User: This site mixes charged, polar and greasy side chains, and a binder has to make up for the water it displaces from them. The target is a YtzH-like protein from Bacillaceae, and the binder is a 93-residue minibinder.

Target sequence: MPLDYQNQVTLLKDLLSEHQTECCGTAAECEQIERLIKSLMVNANVNDHVKNVLMNIYDYSQSSKNASELNSHISSQQENLTHWIQEIDSFS

Starting binder: SSPMEIKRQIRLIRILLNFLEQFKKKGQYEALEDLKEIIRNLASDGEKLDKELAKAIRELMEIIEEEAEEGIEKVIEKLRKVKERLEKELAAL

The predicted pose of the binder on its target:
């Protein structure tokens, strides 16, 4: 088994926390977030709430990666990042 | 390097250290292949890495390839030293 569920959730939280705290990131980080979410969606029995949170984070990563000014987009998402990080704490 | 590039490299090191410590605690050999891909993805963003950081990452990739677990602690210590130096450089700007 590659990364277990808890490792994947920890990495997702770490990446989002870095974006939230530093208001900056990279396209590679957004791509890794997307990979983690795809894996979490398949690898766990997730309820509708967890699915919705993961989908919102996936959309955030897509939007950030495709934005003309990636760091400006991340900065604009500060309130959402704070909310999602709190939600991730309930995944375990 | 700019302050943002120094911060980005410190962030990469924190992520790597967090995973290496989890690997040590759990002994998760199966995670090594995913760790390689994570490192490639995160380190390949087209930005110039600090020389010592790049060397530590290459050593880590070799350890994963050869399954030489005894080298992981050495790489952890190198990453901590590079992080500390970069933090001092950032504080001096």
């Amino acid at each position: 088994m590659p990364l277990d569920y808890q490792n994947q959730v920890t990495l997702l939280k770490d990446l989002l926390s870095e974006h939230q705290t530093e208001c900056c990131g990279t396209a590679a980080e957004c791509e890794q977030i997307e990979r983690l979410i795809k894996s979490l969606m398949v690898n766990a029995n997730v309820n509708d709430h967890v699915k919705n949170v993961l989908m919102n984070i996936y959309d955030y990563s897509q939007s950030s990666k495709n934005a003309s000014e990636l760091n400006s987009h991340i900065s604009s998402q500060q309130e959402n990042l704070t909310h999602w990080i709190q939600e991730i704490d309930s995944f375990s | 390097s700019s302050p943002m590039e120094i911060k980005r490299q410190i962030r990469l090191i924190r992520i790597l250290l967090n995973f290496l410590e989890q690997f040590k605690k759990k002994g998760q050999y199966e995670a090594l292949e995913d760790l390689k891909e994570i490192i490639r993805n995160l380190a390949s963003d087209g930005e110039k890495l600090d020389k010592e950081l790049a060397k530590a990452i290459r050593e880590l990739m070799e350890i994963i390839e050869e399954e030489a677990e005894e080298g992981i602690e050495k790489v952890i210590e190198k990453l901590r030293k590079v992080k500390e130096r970069l933090e001092k450089e950032l504080a001096a700007l």

Model: The structures and binding effects here are computed, not measured, and may be mistaken. Each step makes substitutions in the binder and is compared with the parent, the best design up to that point.

User: How does Arg8His affect the thermodynamic favourability of binding?

Model: It is predicted to be essentially unaffected. In the binder's first helix, histidine rests against the target's Thr26 just as arginine does, so this contact seems not to need a long, charged side chain. The starting design remains the parent.

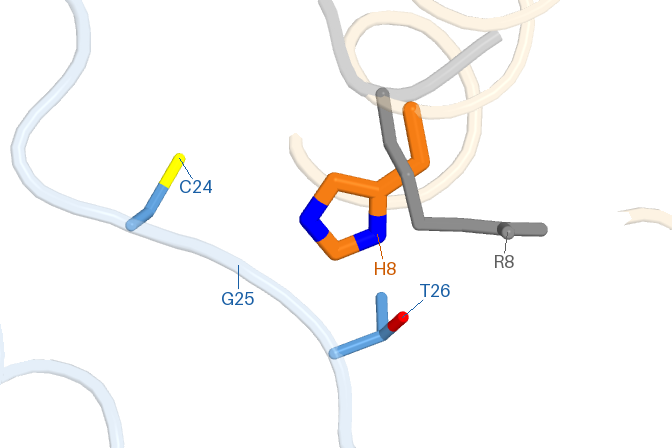
Arg8His beside the target's Cys24, Gly25 and Thr26, with the old side chain gray, the new one orange and target residues blue. The close-ups each come from a single predicted structure, whose polar contacts are dashed; the text counts only contacts that most of the models share.

User: Is the variant with both Arg8His and Leu17Ile the better binder?

Model: Yes, it is predicted better and becomes the parent. His8 again meets the target's Thr26, while position 17, also in the first helix, has no lasting target contact with either side chain. Since Arg8His alone is neutral, Leu17Ile or the pairing seems responsible, though the contacts don't show how.

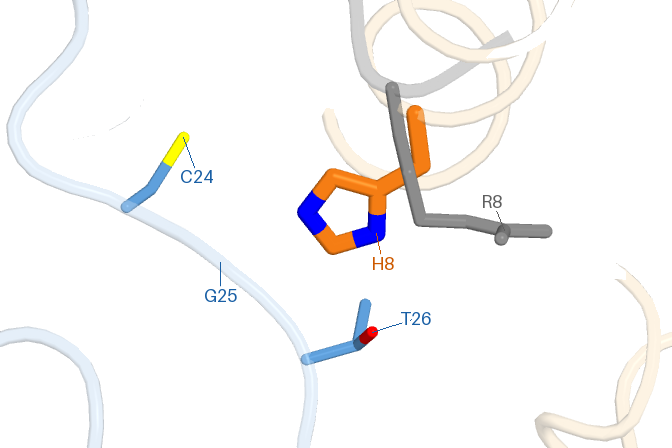
Arg8His near the target's Cys24, Gly25 and Thr26.

User: Does Phe23Tyr reduce the binder's hold on the target?

Model: Yes, the predicted hold is reduced, so phenylalanine stays. Phe23, in the first helix, lies against the target's Leu3, whereas tyrosine finds no stable partner. The binder's Phe19 also loses the target's Leu11, and its Arg14 loses a salt bridge to Glu22. The added hydroxyl may suit this greasy patch poorly.

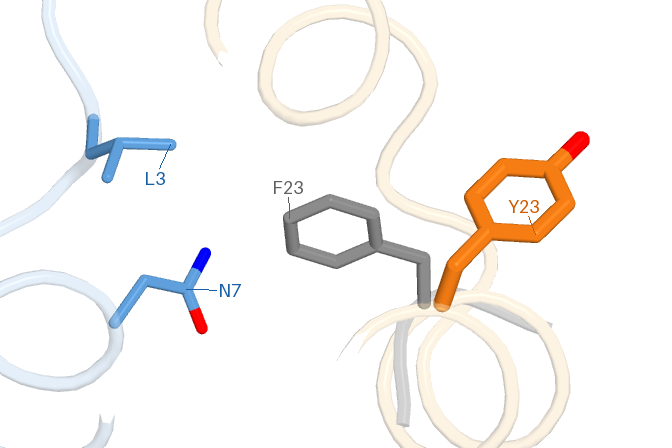
Phe23Tyr with the target's Leu3 and Asn7.

User: How's binding affected by Asp45Gly?

Model: Hardly at all, in the prediction. In this parent, the loop residue has no steady target contact as either aspartate or glycine, so there seems little to lose. The parent is unchanged.

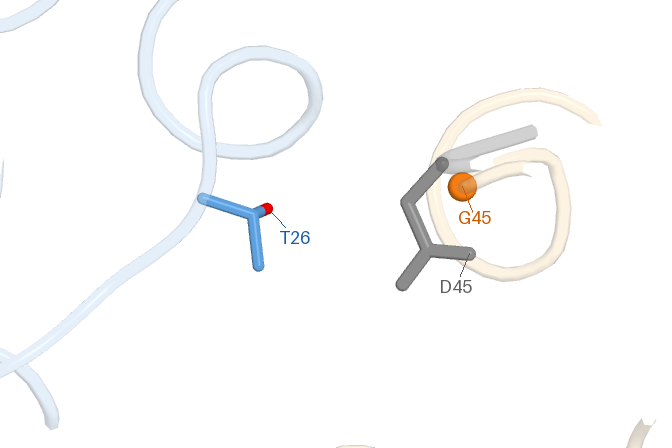
Asp45Gly near the target's Thr26.

User: Is binding preserved with Arg11Val and Ala31Ser together?

Model: No, predicted binding is greatly reduced, and both are dropped. In the parent, Arg11 reaches from the first helix to form salt bridges with the target's Glu18 and Glu29 and a hydrogen bond to its Cys24 backbone. The binder's loop residue Ala31 touches the target's Leu3. Valine cannot pair with acids, and serine is more polar than alanine, so either could contribute. The variant has no reliable pose from which to read new contacts.

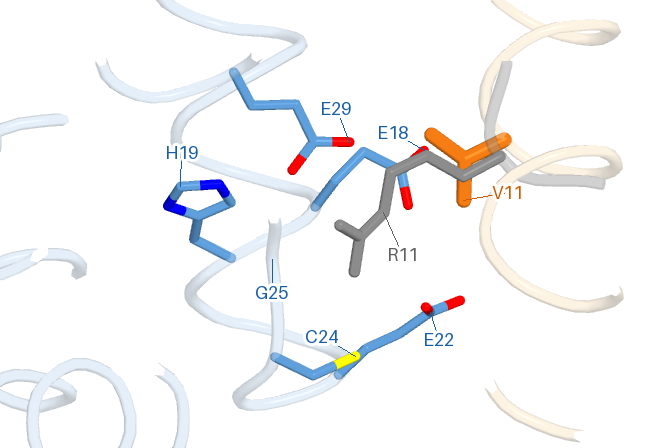
Arg11Val laid onto the parent's pose, among the target's Glu18, His19, Glu22, Cys24, Gly25 and Glu29.

User: What does Gln28Tyr do to affinity?

Model: It reduces the predicted affinity, so glutamine stays. From the loop after the first helix, Gln28 hydrogen-bonds to the target's Asp4 and Asn7, while tyrosine makes no lasting contact. A flexible amide probably reaches these partners in a way that a bulky ring cannot.

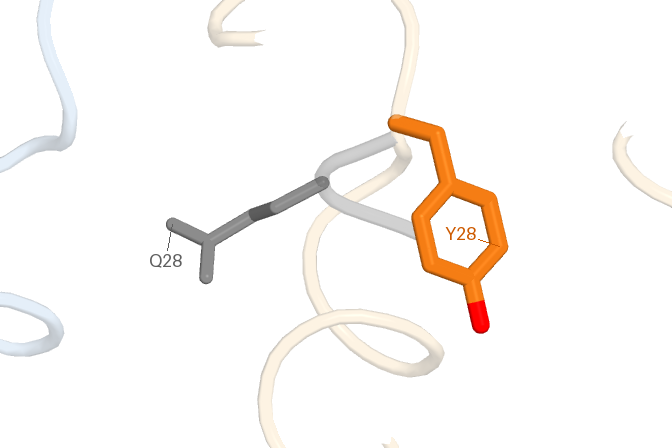
Gln28Tyr, with the old binder laid onto the new pose and no target residue close enough to draw.

User: How do Arg11Leu and Arg14Leu together affect the favourability of binding?

Model: It goes down sharply in the prediction, and both arginines stay. Arg11 pairs with the target's Glu18 and Glu29, and Arg14, a helical turn away, with its Glu18 and Glu22. Leucines cannot form these salt bridges, and the variant's placement is too uncertain to interpret. This suggests the acidic patch needs positive partners, although neither arginine is tested alone.

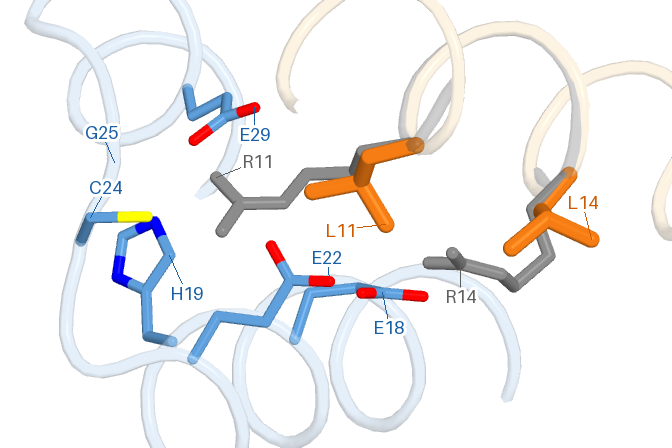
Arg11Leu and Arg14Leu laid onto the parent's pose, near the target's Glu18, Glu22, Cys24 and Glu29.

User: Is the Met4Glu variant the better binder?

Model: No, it is predicted comparable, and the parent stands. Met4, early in the first helix, touches the target's Cys24. Glutamate gives that up, and the binder's Arg11 loses its hydrogen bond to the same residue's backbone. Both contacts appear dispensable.

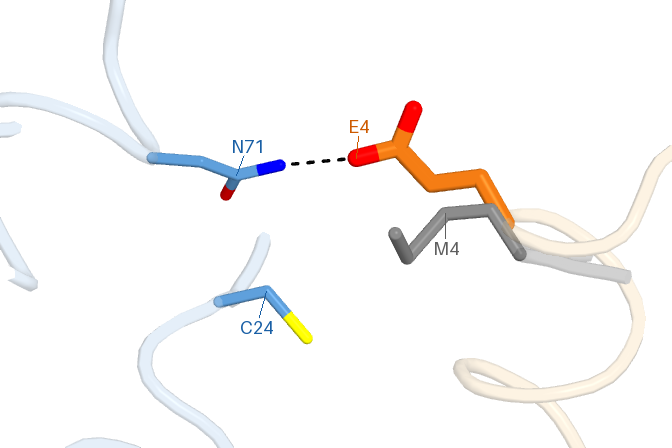
Met4Glu with the target's Cys24 and Asn71.

User: Do Asn18Arg and Asp45Gly together loosen the hold?

Model: No, the predicted hold becomes much firmer, and this is the new parent. In the first helix, Asn18 hydrogen-bonds to the target's Asp14. Arginine instead lies against Asp14 and forms a salt bridge with the target's Glu18, adding positive charge to an acidic area. Gly45 only grazes the target's Ala28, and the binder's Ile15 gains contact with the target's Leu15. Asp45Gly alone is neutral, which points to the arginine or to the combination.

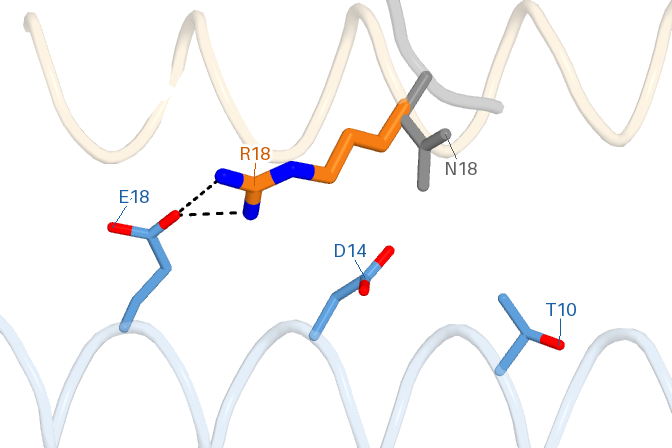
Asn18Arg beside the target's Thr10, Asp14 and Glu18.

User: How's binding affected by Ile64Lys?

Model: Positively, in the prediction, so Lys64 is carried forward. Neither side chain at this loop position has a steady target contact. Elsewhere, the binder's Lys26 gains contacts with the target's Asp4 and Gln6, while a few others are lost. Any benefit is presumably indirect, and the contacts leave its cause unclear.

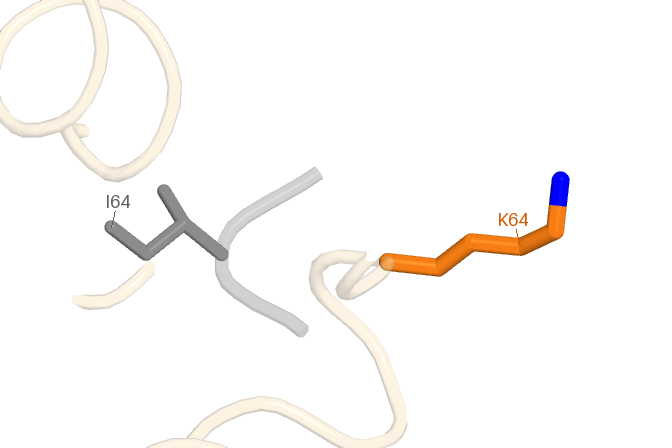
Ile64Lys, with the old binder laid onto the new pose and no target residue within drawing range.

User: Is binding preserved with Ala31Lys and Ile38Ala?

Model: No, it is predicted to be much weaker, and neither is kept. Ala31 sits against the target's Leu3, and Ile38, in the second helix, against its Gln32. Lysine only skims the target's first three residues, and the new alanine only brushes its Leu3, Leu11 and Gln32. Crowding at one position and a gap at the other are plausible, but their effects can't be separated.

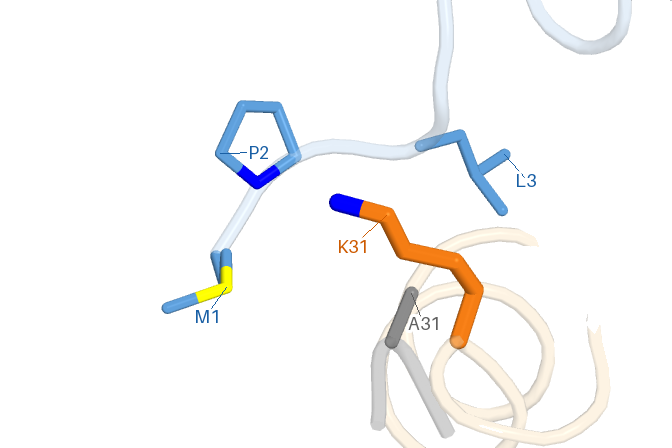
Ala31Lys beside the target's Met1, Pro2 and Leu3.

User: What do Lys26His and Glu30Phe do to affinity?

Model: They reduce the predicted affinity greatly, and both are discarded. Lys26, late in the first helix, forms a salt bridge with the target's Asp4 and a hydrogen bond with its Gln6. Histidine, shorter and mostly uncharged, merely rests against the target's Gln6 and Asn7. Loop position 30 touches the target's Met1 with either side chain. The lost charge pair is a likely cause, but phenylalanine may share the blame.

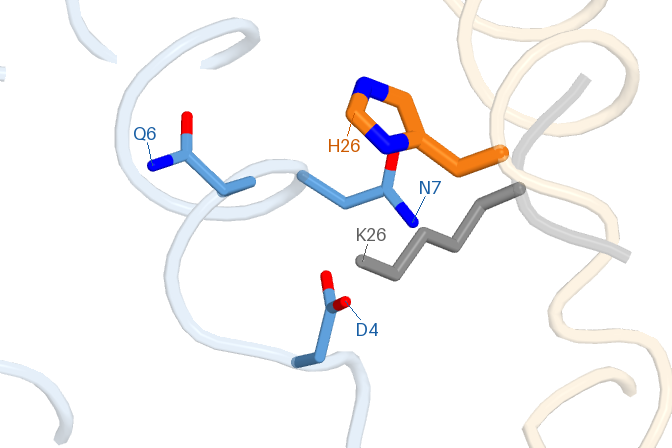
Lys26His with the target's Asp4, Gln6 and Asn7.

User: How does Asp34Trp affect the favourability of binding?

Model: It goes up in the prediction, making this the parent. In the second helix, Asp34 touches the target's Pro2 and hydrogen-bonds to its Leu3 backbone. Tryptophan gives up that bond but spreads over the target's Pro2, Leu3 and Gln8, and the binder's Ile38 gains contact with the target's Leu11. Covering this largely nonpolar patch with a broad ring probably outweighs the lost bond.

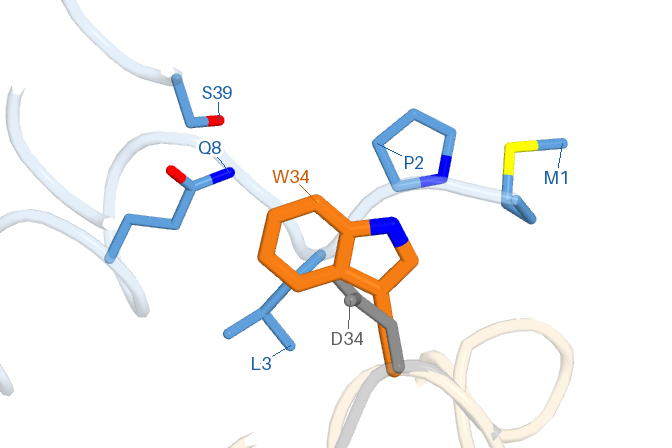
Asp34Trp among the target's Met1, Pro2, Leu3, Gln8 and Ser39.

User: Is the Met4Lys variant the better binder?

Model: No, the two are predicted comparable, so methionine stays. In this parent, Met4 has no steady target contact, and lysine makes none either. With glutamate also tolerated earlier, the position seems indifferent to charge.

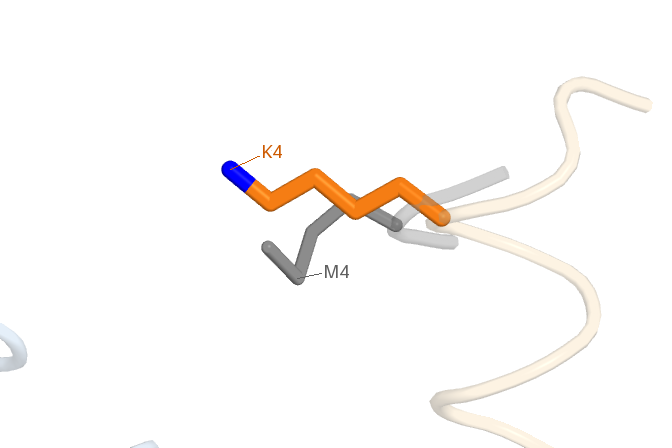
Met4Lys, with no target residue near enough to draw.

User: Does the reversion Arg18Asn weaken the hold?

Model: No, the predicted hold is about the same, and the parent keeps arginine. Asparagine trades the salt bridge with the target's Glu18 for a hydrogen bond to its Asp14. So the large earlier gain can't simply be assigned to that salt bridge: in this parent, either polar contact seems to serve.

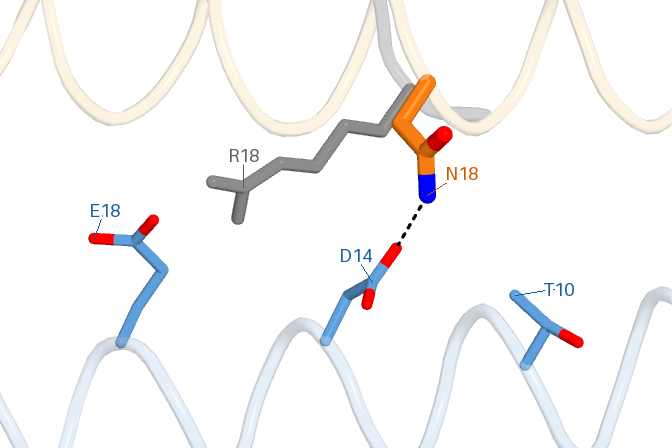
Arg18Asn near the target's Thr10, Asp14 and Glu18.

User: How's binding affected by Gln28Asn with Leu60Phe?

Model: Very negatively, in the prediction, so both are left out. Gln28 now hydrogen-bonds to the backbone of the target's Pro2 and Asp4. Asparagine, one carbon shorter, makes only glancing contacts, and the binder's Lys26 loses its salt bridge to Asp4. Position 60, in the third helix, has no steady target contact either way. Insufficient reach is plausible, though phenylalanine could also disturb the binder's fold.

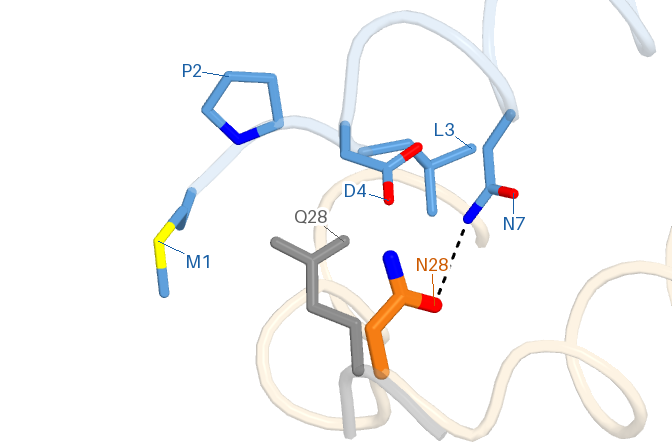
Gln28Asn with the target's Met1, Pro2, Leu3, Asp4 and Asn7.

User: Is binding preserved with Phe19Ile and Glu30Thr?

Model: No, predicted binding falls steeply, and the parent stands. From the first helix, Phe19 spans the target's Leu3 and Leu11, whereas isoleucine reaches only Leu11. Threonine keeps just a faint version of Glu30's contact with the target's Met1. Both smaller side chains cover less of the target, and either may contribute.

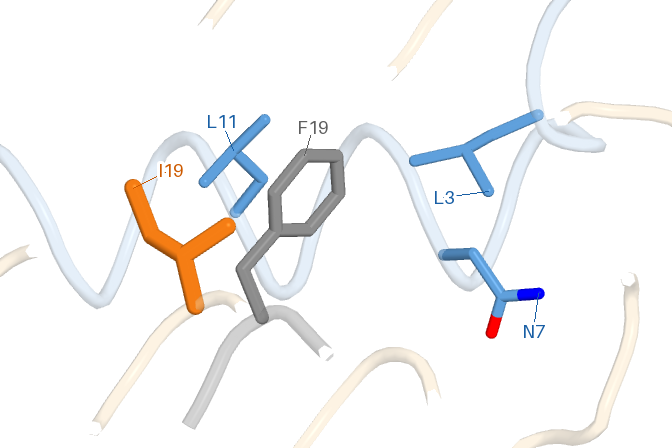
Phe19Ile beside the target's Leu3, Asn7 and Leu11.

User: What do His8Asn and Ile38Met do to affinity?

Model: They leave the predicted affinity about where it is, and neither is adopted. Asparagine keeps histidine's contact with the target's Thr26. Methionine retains the target's Gln32 and exchanges its Leu11 for Leu36, so another sizeable nonpolar side chain appears workable at position 38.

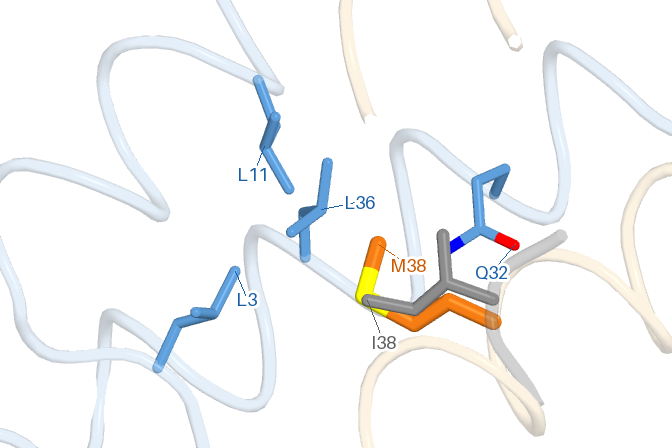
Ile38Met among the target's Leu3, Leu11, Gln32 and Leu36.

User: Which design is best overall, and what does this target want?

Model: The best is the parent formed at the Asp34Trp step, which also carries Arg8His, Leu17Ile, Asn18Arg, Asp45Gly and Ile64Lys. It is predicted to bind far better than the start, with a confidently modelled interface.

Final binder: SSPMEIKHQIRLIRILIRFLEQFKKKGQYEALEWLKEIIRNLASGGEKLDKELAKAIRELMEIKEEEAEEGIEKVIEKLRKVKERLEKELAAL

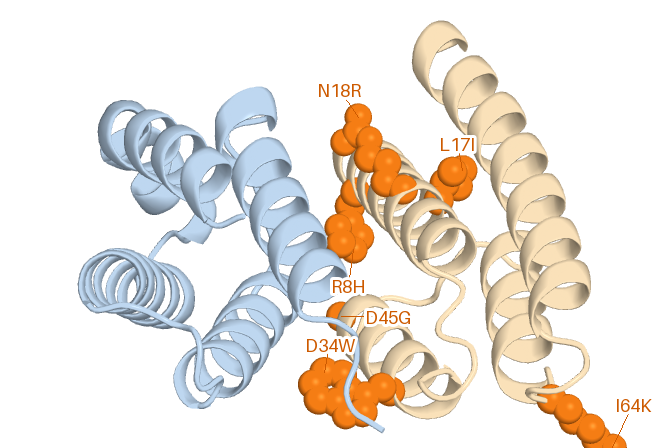
The final complex, with the target pale blue, the binder pale orange and side chains that differ from the start as orange spheres.

The predictions favor long, positive side chains facing the target's acids: the binder's Arg11 and Arg14 against Glu18, Glu22 and Glu29, and its Lys26 against Asp4. Over the target's Pro2, Leu3 and Leu11, they favor nonpolar cover from the binder's Phe19, Phe23 and Trp34, with a small residue at 31 and isoleucine or methionine at 38. Binder position 28 does best with glutamine, which reaches the target's N-terminal backbone. Positions 4 and 8 are tolerant, and 18 accepts arginine or asparagine.

They disfavor tyrosine at binder positions 23 and 28. They also argue against swapping the salt-bridging residues for greasy or shorter ones, or shrinking the nonpolar cover, although that evidence comes from paired substitutions.